# Mutating a minibinder against the enamine deaminase RidA

The target was the enamine deaminase RidA from Bacteroidota.

Target sequence: MEKRVINPWQWQATSAYMQAVEVKQPTATLYCAGQAAIDANGVPSTGDMRAQLRQVLSNVEQVVMAAGYQCRDIVQLRLYTTDTAALFGPEGCFDVFTDWVAVHQIQAAATMVEINFLAYEGLQVEVDAVAVR

Starting binder sequence: MIIVIAEKDRLYLISDDGVREFTRLADLVNVIWSEYPDDDMVLEADGEERRFRPGELEEALAALARLYYALRQ

Structure prediction before any mutation:
């Protein structure tokens, strides 16, 4: 398997994503369901955006590892939020995401969008992932 | 060997090259991956000390992140 990062420009470097990731001849591909801030017993979080994002990333990590992959195998991430100010604003918690990407050496293409509603009342953020090996 | 000290407002990396101060976790983490990927790591936070061997770096950095966020609560 060969993986190649493509960045025609560099302005995105501090946002913890790649403009493209090309994968040639993977042996396996893992498509992860979107993870929300729901614990192992199926109970939705009542925490703030920071607590919810930590739970979401922990859930992504657990799914990836349960499948026998490593987080560094992730090549695509999509982040959905109900409150971009709580995530990206001056008092926001986007550092939780960028730190997580750095810790795990993830090189992934990404989409980050605001939406009106997640599946459970009070949930503010969701992340899905695609991993390859 | 490197020593990483996590405090509420600051992070320190101590190595044979001296002491470096960081305010952003990702900056420290990127430096460690780039410059010290095969070093033993001692993590000090909140009066406690943990030791990690070469090859345990991702685990060590995940532990650092958890402690860093706990200190900022």
């Amino acid at each position: 398997m060969e993986k190649r990062v493509i960045n025609p420009w560099q302005w995105q470097a501090t946002s913890a994503y790649m403009q493209a990731v090309e994968v040639k001849q993977p042996t396996a591909t893992l498509y992860c369901a979107g993870q929300a801030a729901i614990d192992a017993n199926g109970v939705p979080s009542t925490g703030d955006m920071r607590a919810q994002l930590r739970q979401v990333l922990s859930n992504v990590e657990q799914v990836v590892m349960a499948a026998g992959y490593q987080c560094r195998d992730i090549v695509q991430l999509r982040l959905y939020t109900t409150d971009t100010a709580a995530l990206f604003g001056p008092e926001g918690c986007f550092d939780v995401f960028t730190d997580w990407v750095a810790v795990h050496q993830i090189q992934a293409a990404a989409t980050m969008v605001e939406i009106n509603f997640l599946a459970y009342e009070g949930l503010q953020v969701e992340v899905d992932a695609v991993a390859v090996r | 060997m490197i020593i990483v000290i996590a405090e509420k407002d600051r992070l320190y990396l101590i190595s044979d090259d001296g002491v470096r101060e960081f305010t952003r976790l990702a900056d420290l983490v990127n430096v460690i991956w780039s410059e010290y990927p095969d070093d033993d790591m001692v993590l000090e936070a909140d009066g406690e000390e943990r030791r990690f061997r070469p090859g345990e770096l991702e685990e060590a950095l995940a532990a650092l992140a958890r402690l860093y966020y706990a200190l900022r609560q």

Nothing was measured: all structures and effects on binding described here were computed predictions.

## Design 1: A26M, L61M and R72K

In the binder's first helix, the Ala26 backbone hydrogen-bonded to target Asp99. In its second helix, Leu61 rested against target Val103, while binder Arg72 had no lasting contact.

The binder bearing these mutations was predicted to stick less well than the starting sequence, which remained the working design. It could not be placed reliably on RidA. The methionines may have fitted poorly, but no single mutation could be blamed.

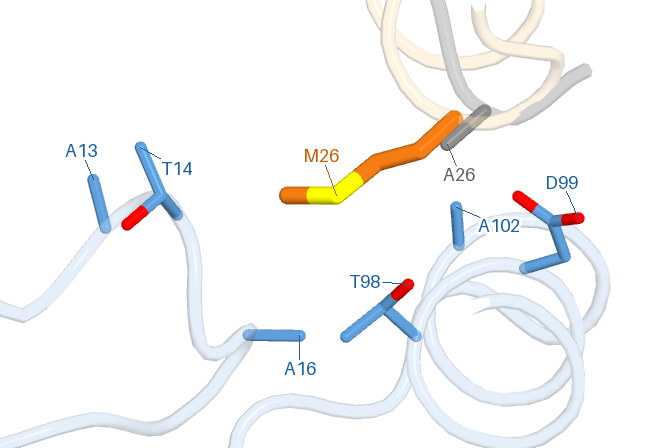
A26M near target Thr98, Asp99 and Ala102, with the old side chain gray, the new one orange and target residues blue. The close-ups each come from a single predicted structure, whose polar contacts are dashed; the text goes by what most predictions agree on, which may be fewer bonds.

## Design 2: L61I and Y68I

Both mutations lay in the binder's second helix, where Leu61 met target Val103 and Tyr68 grazed target Asp99.

With the isoleucines in place, predicted binding fell, and the binder's position became uncertain. Isoleucine branches close to the backbone, which may have suited this helix and its packing less well.

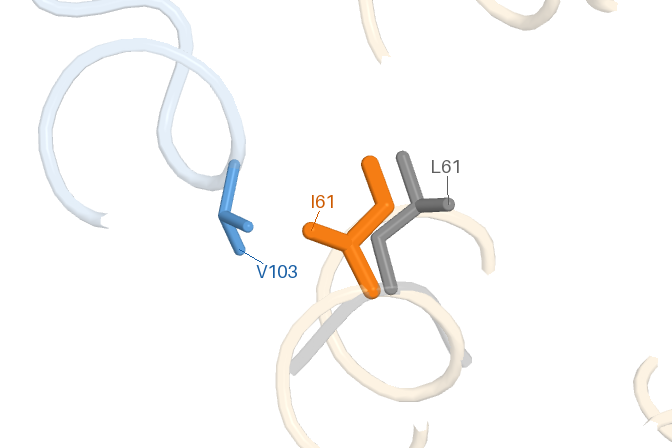
L61I beside target Val103, overlaid on the working design's pose.

## Design 3: V29T and R72H

Binder Val29, in the first helix, nestled against target Ala102 and Val103. Binder Arg72 had no regular partner.

The computed effect on binding was unfavorable, and no dependable complex emerged. Threonine resembles valine in shape but trades a methyl for a hydroxyl, plausibly a poor match for this nonpolar patch.

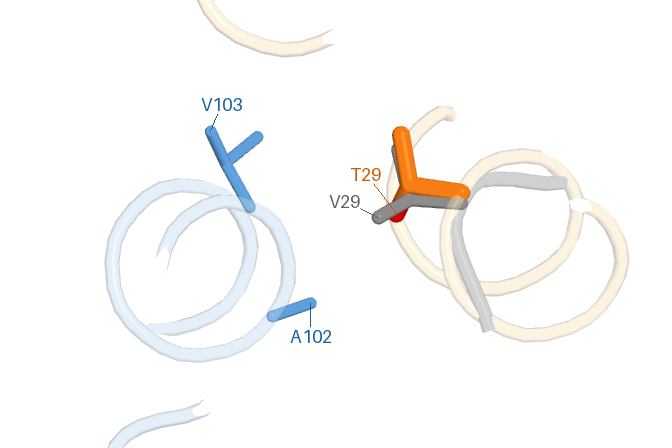
V29T near target Ala102 and Val103, overlaid on the working design's pose.

## Design 4: A26D and V29K

These mutations put charges on the binder's first helix, where Ala26 bonded to target Asp99 and Val29 covered target Ala102 and Val103.

So edited, the binder was expected to bind less strongly. Its placement was unresolved, but the aspartate might have repelled Asp99, and lysine would be costly to bury against nonpolar side chains.

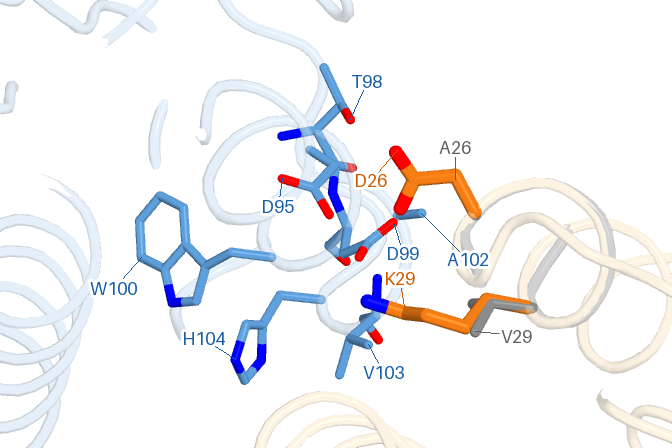
A26D and V29K near target Asp99, Ala102 and Val103, overlaid on the working design's pose.

## Design 5: L61E and R72H

Binder Leu61, which leaned on target Val103, became glutamate, and the binder's unengaged Arg72 became histidine.

This binder was predicted to hold RidA less well than the working design, with no clear docking arrangement. A carboxylate is a poor partner for valine. Since the methionine and isoleucine designs also fared worse, leucine's shape may have mattered too, although each carried other mutations.

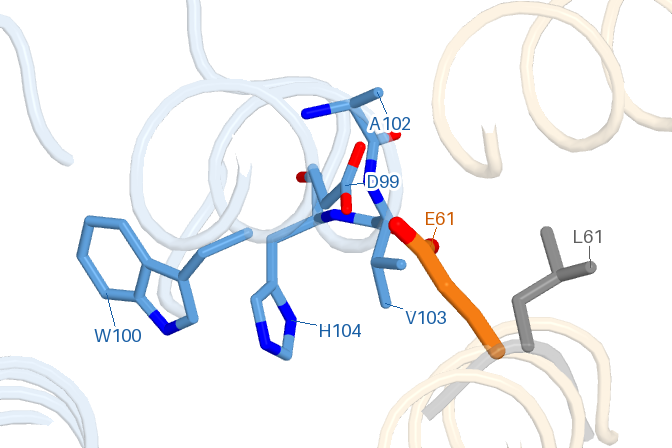
L61E near target Trp100, Val103 and His104, overlaid on the working design's pose.

## Design 6: W33N and Q73Y

Binder Trp33, in the first helix, hydrogen-bonded to the target backbone at Ala102 and Val103 and lay against target Gln105. The binder's terminal Gln73 made no consistent contact.

With both mutations present, modelled binding dropped, and no trustworthy pose was found. Asparagine can donate hydrogen bonds, but probably lacked the reach and broad surface of tryptophan.

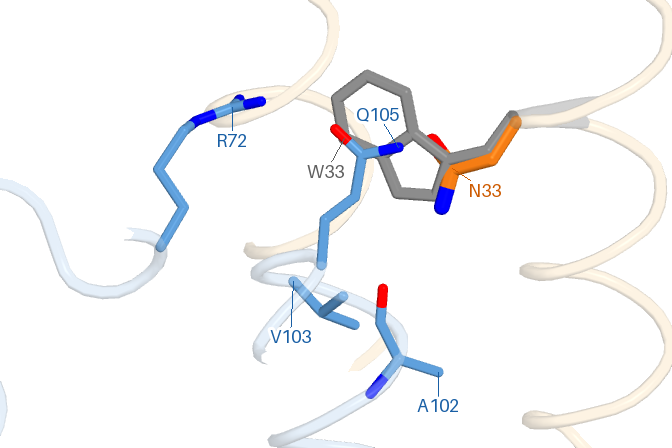
W33N near target Ala102, Val103 and Gln105, overlaid on the working design's pose.

## Design 7: W33N, E44L and E58T

Alongside Trp33, this design replaced binder Glu44, a strand residue without a target partner, and binder Glu58 in the second helix. Glu58 formed a salt bridge with target Arg72 and both hydrogen-bonded to and pressed against target His104.

The predicted effect was unfavorable, and the interface could not be defined. Removing the polar contacts of both Trp33 and Glu58 was a likely cause.

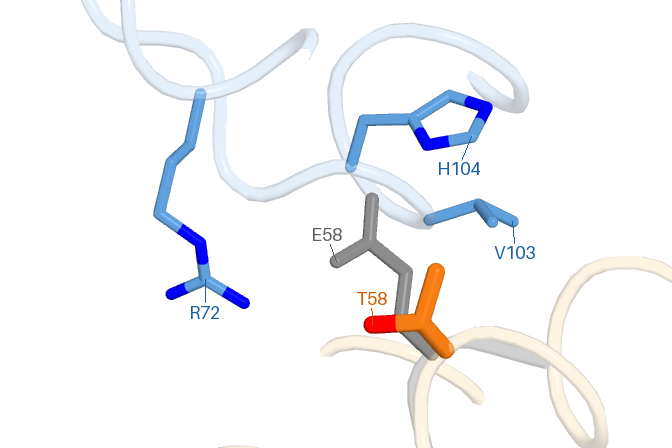
E58T near target Arg72 and His104, overlaid on the working design's pose.

## Design 8: L25Y and E58S

Binder Leu25, in the first helix, sat against target Asp99, while binder Glu58 engaged target Arg72 and His104.

Given these mutations, the binder was expected to attach more weakly, and its orientation was in doubt. Serine, short and neutral, cannot form a salt bridge, and tyrosine may have been too bulky at position 25.

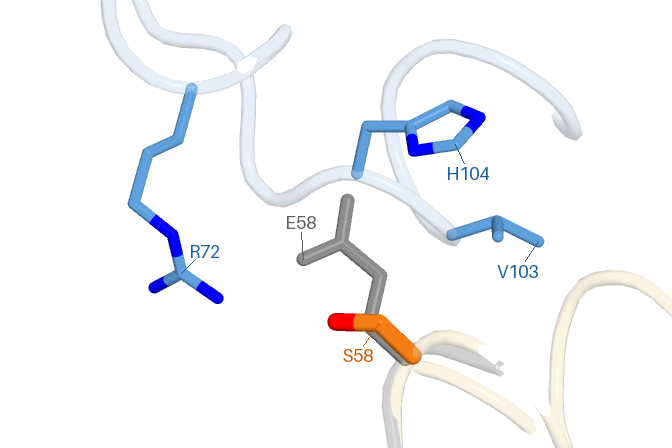
E58S near target Arg72 and His104, overlaid on the working design's pose.

## Design 9: A26I and Y69L

Binder Tyr69, in the second helix, lay across target Arg54, Val96 and Asp99. It hydrogen-bonded to Asp99, as did the backbone of binder Ala26.

The binder carrying this pair was predicted to stick worse than the working design and had no convincing placement. Leucine lacks tyrosine's hydroxyl and flat ring, which may explain the loss, though isoleucine could also have crowded position 26.

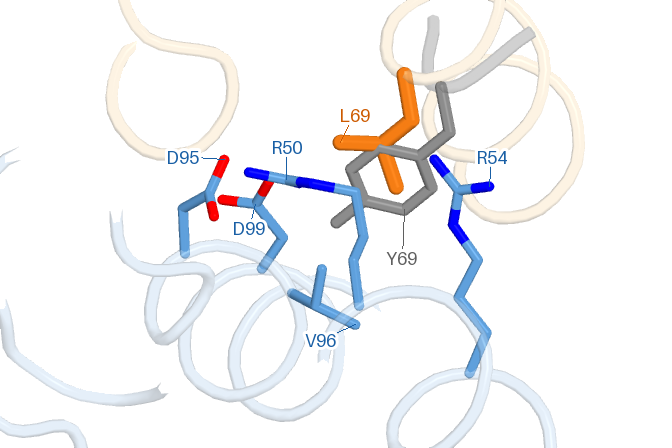
Y69L near target Arg54, Val96 and Asp99.

## Design 10: E58D, A65V and R72V

Along the binder's second helix, Glu58 paired with target Arg72 and His104, Ala65 brushed target Val103, and the binder's own Arg72 had no stable contact.

With these mutations, computed binding declined, leaving the bound geometry unclear. Aspartate keeps glutamate's charge on a shorter side chain, so reach may have mattered, but the valines could also have contributed.

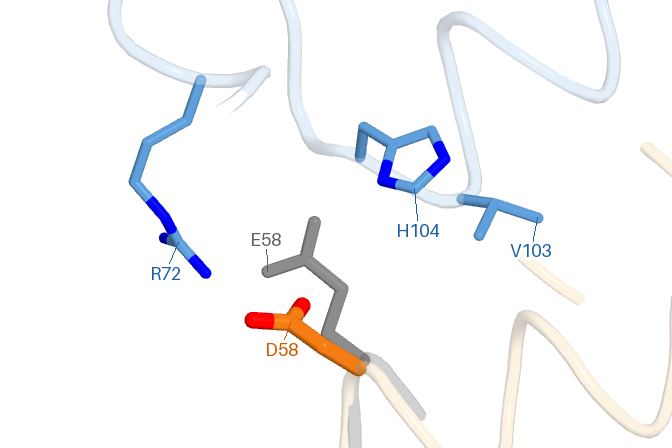
E58D near target Arg72 and His104, overlaid on the working design's pose.

## Design 11: M1G and E44L

Neither Met1, at the binder's amino terminus, nor Glu44, in its fourth strand, touched the target consistently.

The predicted effect on binding was favorable, and this became the working design. Gly1 and Leu44 made no lasting target contact either, so the interface offered no explanation for the gain.

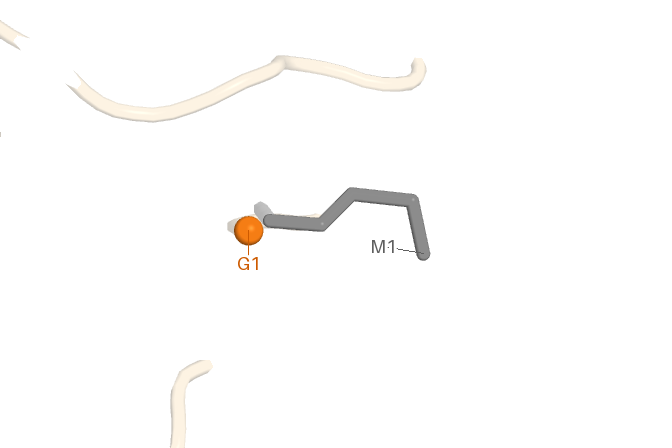
M1G, with no target residue near enough to be drawn.

## Design 12: V31E, E48K and R66D

Binder Val31 lay in the first helix, Glu48 in the fifth strand and Arg66 in the second helix. None had a steady partner on RidA.

Mutated this way, the binder was expected to bind far more strongly, and all three mutations were carried forward. Asp66 formed a salt bridge with target Arg54, while Glu31 and Lys48 stayed unengaged. Reversing the charge at position 66 plausibly turned repulsion into attraction, although that mutation was never tested alone.

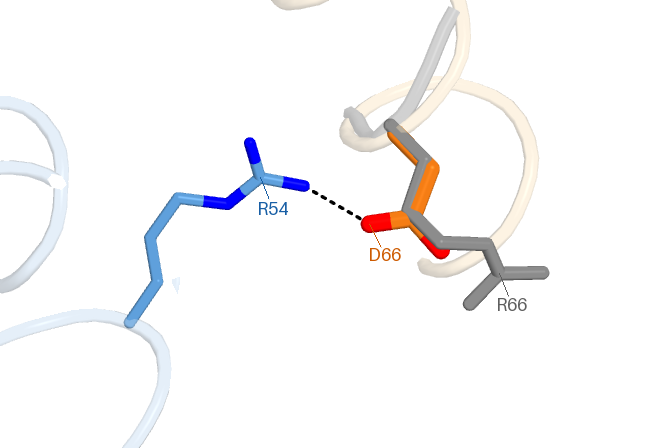
R66D beside target Arg54.

## Design 13: L25Y and W33M

In the new working design, binder Leu25 still met target Asp99, and binder Trp33 still engaged target Ala102, Val103 and Gln105.

The binder bearing these mutations was predicted to stick far worse, with no reliable pose. Methionine cannot donate tryptophan's hydrogen bond. Together with the asparagine designs, this suggested that position 33 needed both a donor and a large ring, though Tyr25 may have shared the blame.

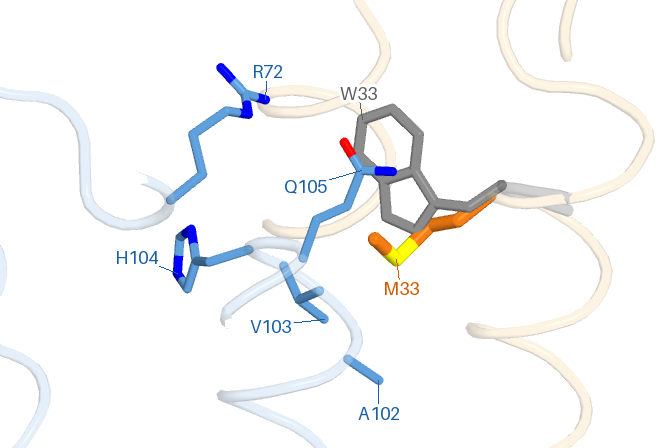
W33M near target Ala102, Val103 and Gln105, overlaid on the working design's pose.

## Design 14: L25F and Q73M

Binder Leu25 rested on target Asp99, and binder Gln73 now lightly touched target Arg54.

With this pair in place, predicted binding fell sharply. Phe25 reached target Val103 as well as Asp99, while Met73 had no persistent contact. These changes did not explain so large a drop, but the tyrosine designs also hinted that an aromatic ring fitted position 25 poorly.

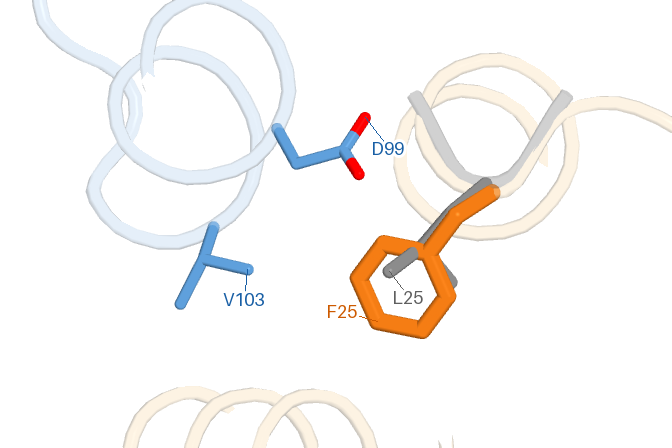
L25F near target Asp99 and Val103.

## Design 15: A26N and Q73Y

Binder Ala26 bonded through its backbone to target Asp99, and binder Gln73 skimmed target Arg54.

The modelled effect on binding was unfavorable. Asn26 kept the backbone bond, and Tyr73 lay against target Arg50 and hydrogen-bonded to it, but binder Tyr69 lost its packing against target Val96. The cause was unclear, although every design that enlarged residue 26 fared worse, suggesting a preference for a small side chain.

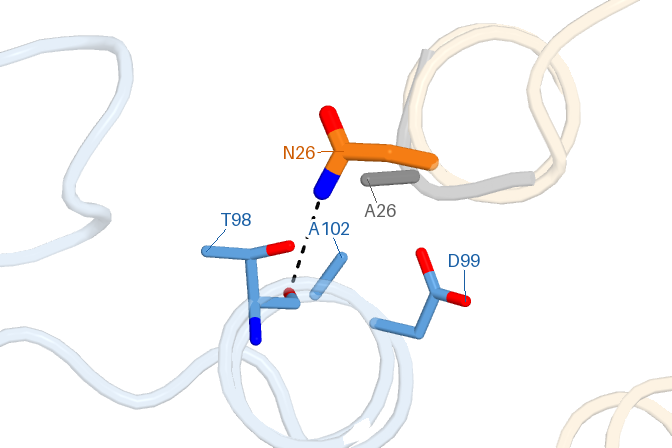
A26N near target Thr98, Asp99 and Ala102.

## Design 16: E59D and A65R

Binder Glu59 and Ala65 both sat in the second helix, and neither made sustained target contact in the working design.

After these mutations, the binder was expected to bind more strongly, and it became the working design. Asp59 remained unengaged, while Arg65 just reached target Trp100, Val103 and His104. Its long side chain may have added some useful surface, but such faint contacts were a thin explanation. Binder Tyr69 again lost target Val96, so that contact appeared dispensable.

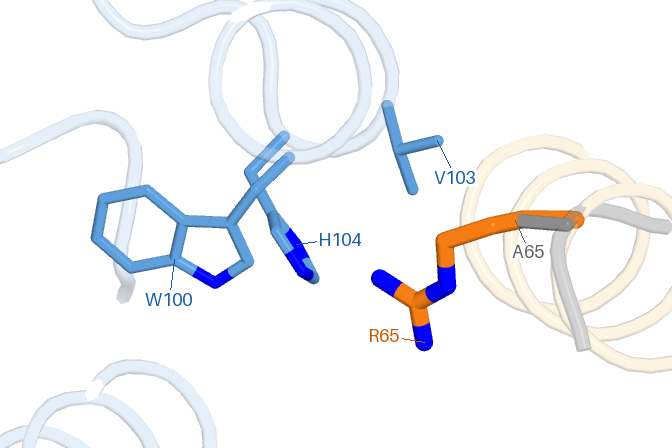
A65R near target Trp100, Val103 and His104.

## Design 17: V29A and A62R

Binder Val29 sat against target Ala102 and Val103, and binder Ala62, in the second helix, grazed Val103.

This binder was predicted to stick far worse than the working design. Ala29 kept the same partners, Arg62 leaned on target His104, and binder Arg65 gained a salt bridge with target Glu61. The contacts alone did not account for the loss. Alanine may have filled the nonpolar patch less completely, or Arg62 may have crowded the interface.

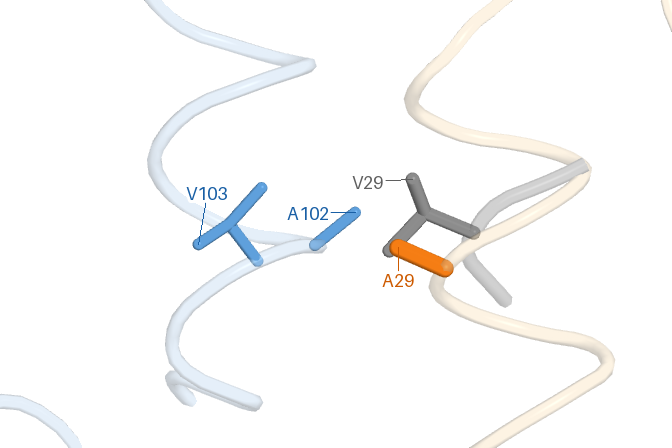
V29A near target Ala102 and Val103.

## What RidA wants from a binder

Design 16 was the best overall, with predicted binding far better than at the start and a confidently modelled interface. It carried M1G, V31E, E44L, E48K, E59D, A65R and R66D.

Final binder sequence: GIIVIAEKDRLYLISDDGVREFTRLADLVNEIWSEYPDDDMVLLADGKERRFRPGELEDALAALRDLYYALRQ

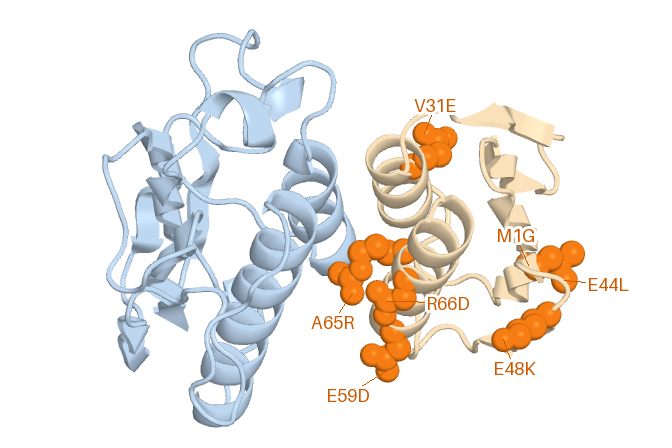
The final complex, with RidA pale blue, the binder pale orange and side chains that differ from the start as orange spheres.

The predictions favored two binder helices lying against the target helix that includes Asp99, Ala102, Val103 and His104. Mutations always came in groups, so each positional preference was an inference.

On the binder's first helix, they favored leucine at 25 and a small alanine at 26 beside target Asp99, nonpolar valine at 29 over target Ala102 and Val103, and tryptophan at 33 to bond with the target backbone and cover Gln105.

On the second helix, they favored glutamate at 58 to reach target Arg72 and His104, leucine at 61 against target Val103, and tyrosine at 69 to meet target Arg54 and Asp99. Aspartate at 66, facing target Arg54, accompanied the largest predicted gain, and arginine at 65 accompanied a smaller one.

The predictions argued against aromatic rings at binder position 25, larger residues at 26, polar or smaller ones at 29, charge or altered shape at 61, shorter side chains at 58, and losing the hydrogen-bonding rings at 33 and 69. Every design that replaced one of these residues fared worse, even when new contacts appeared. The predicted gains came from keeping them and mutating positions that had no steady hold on the target.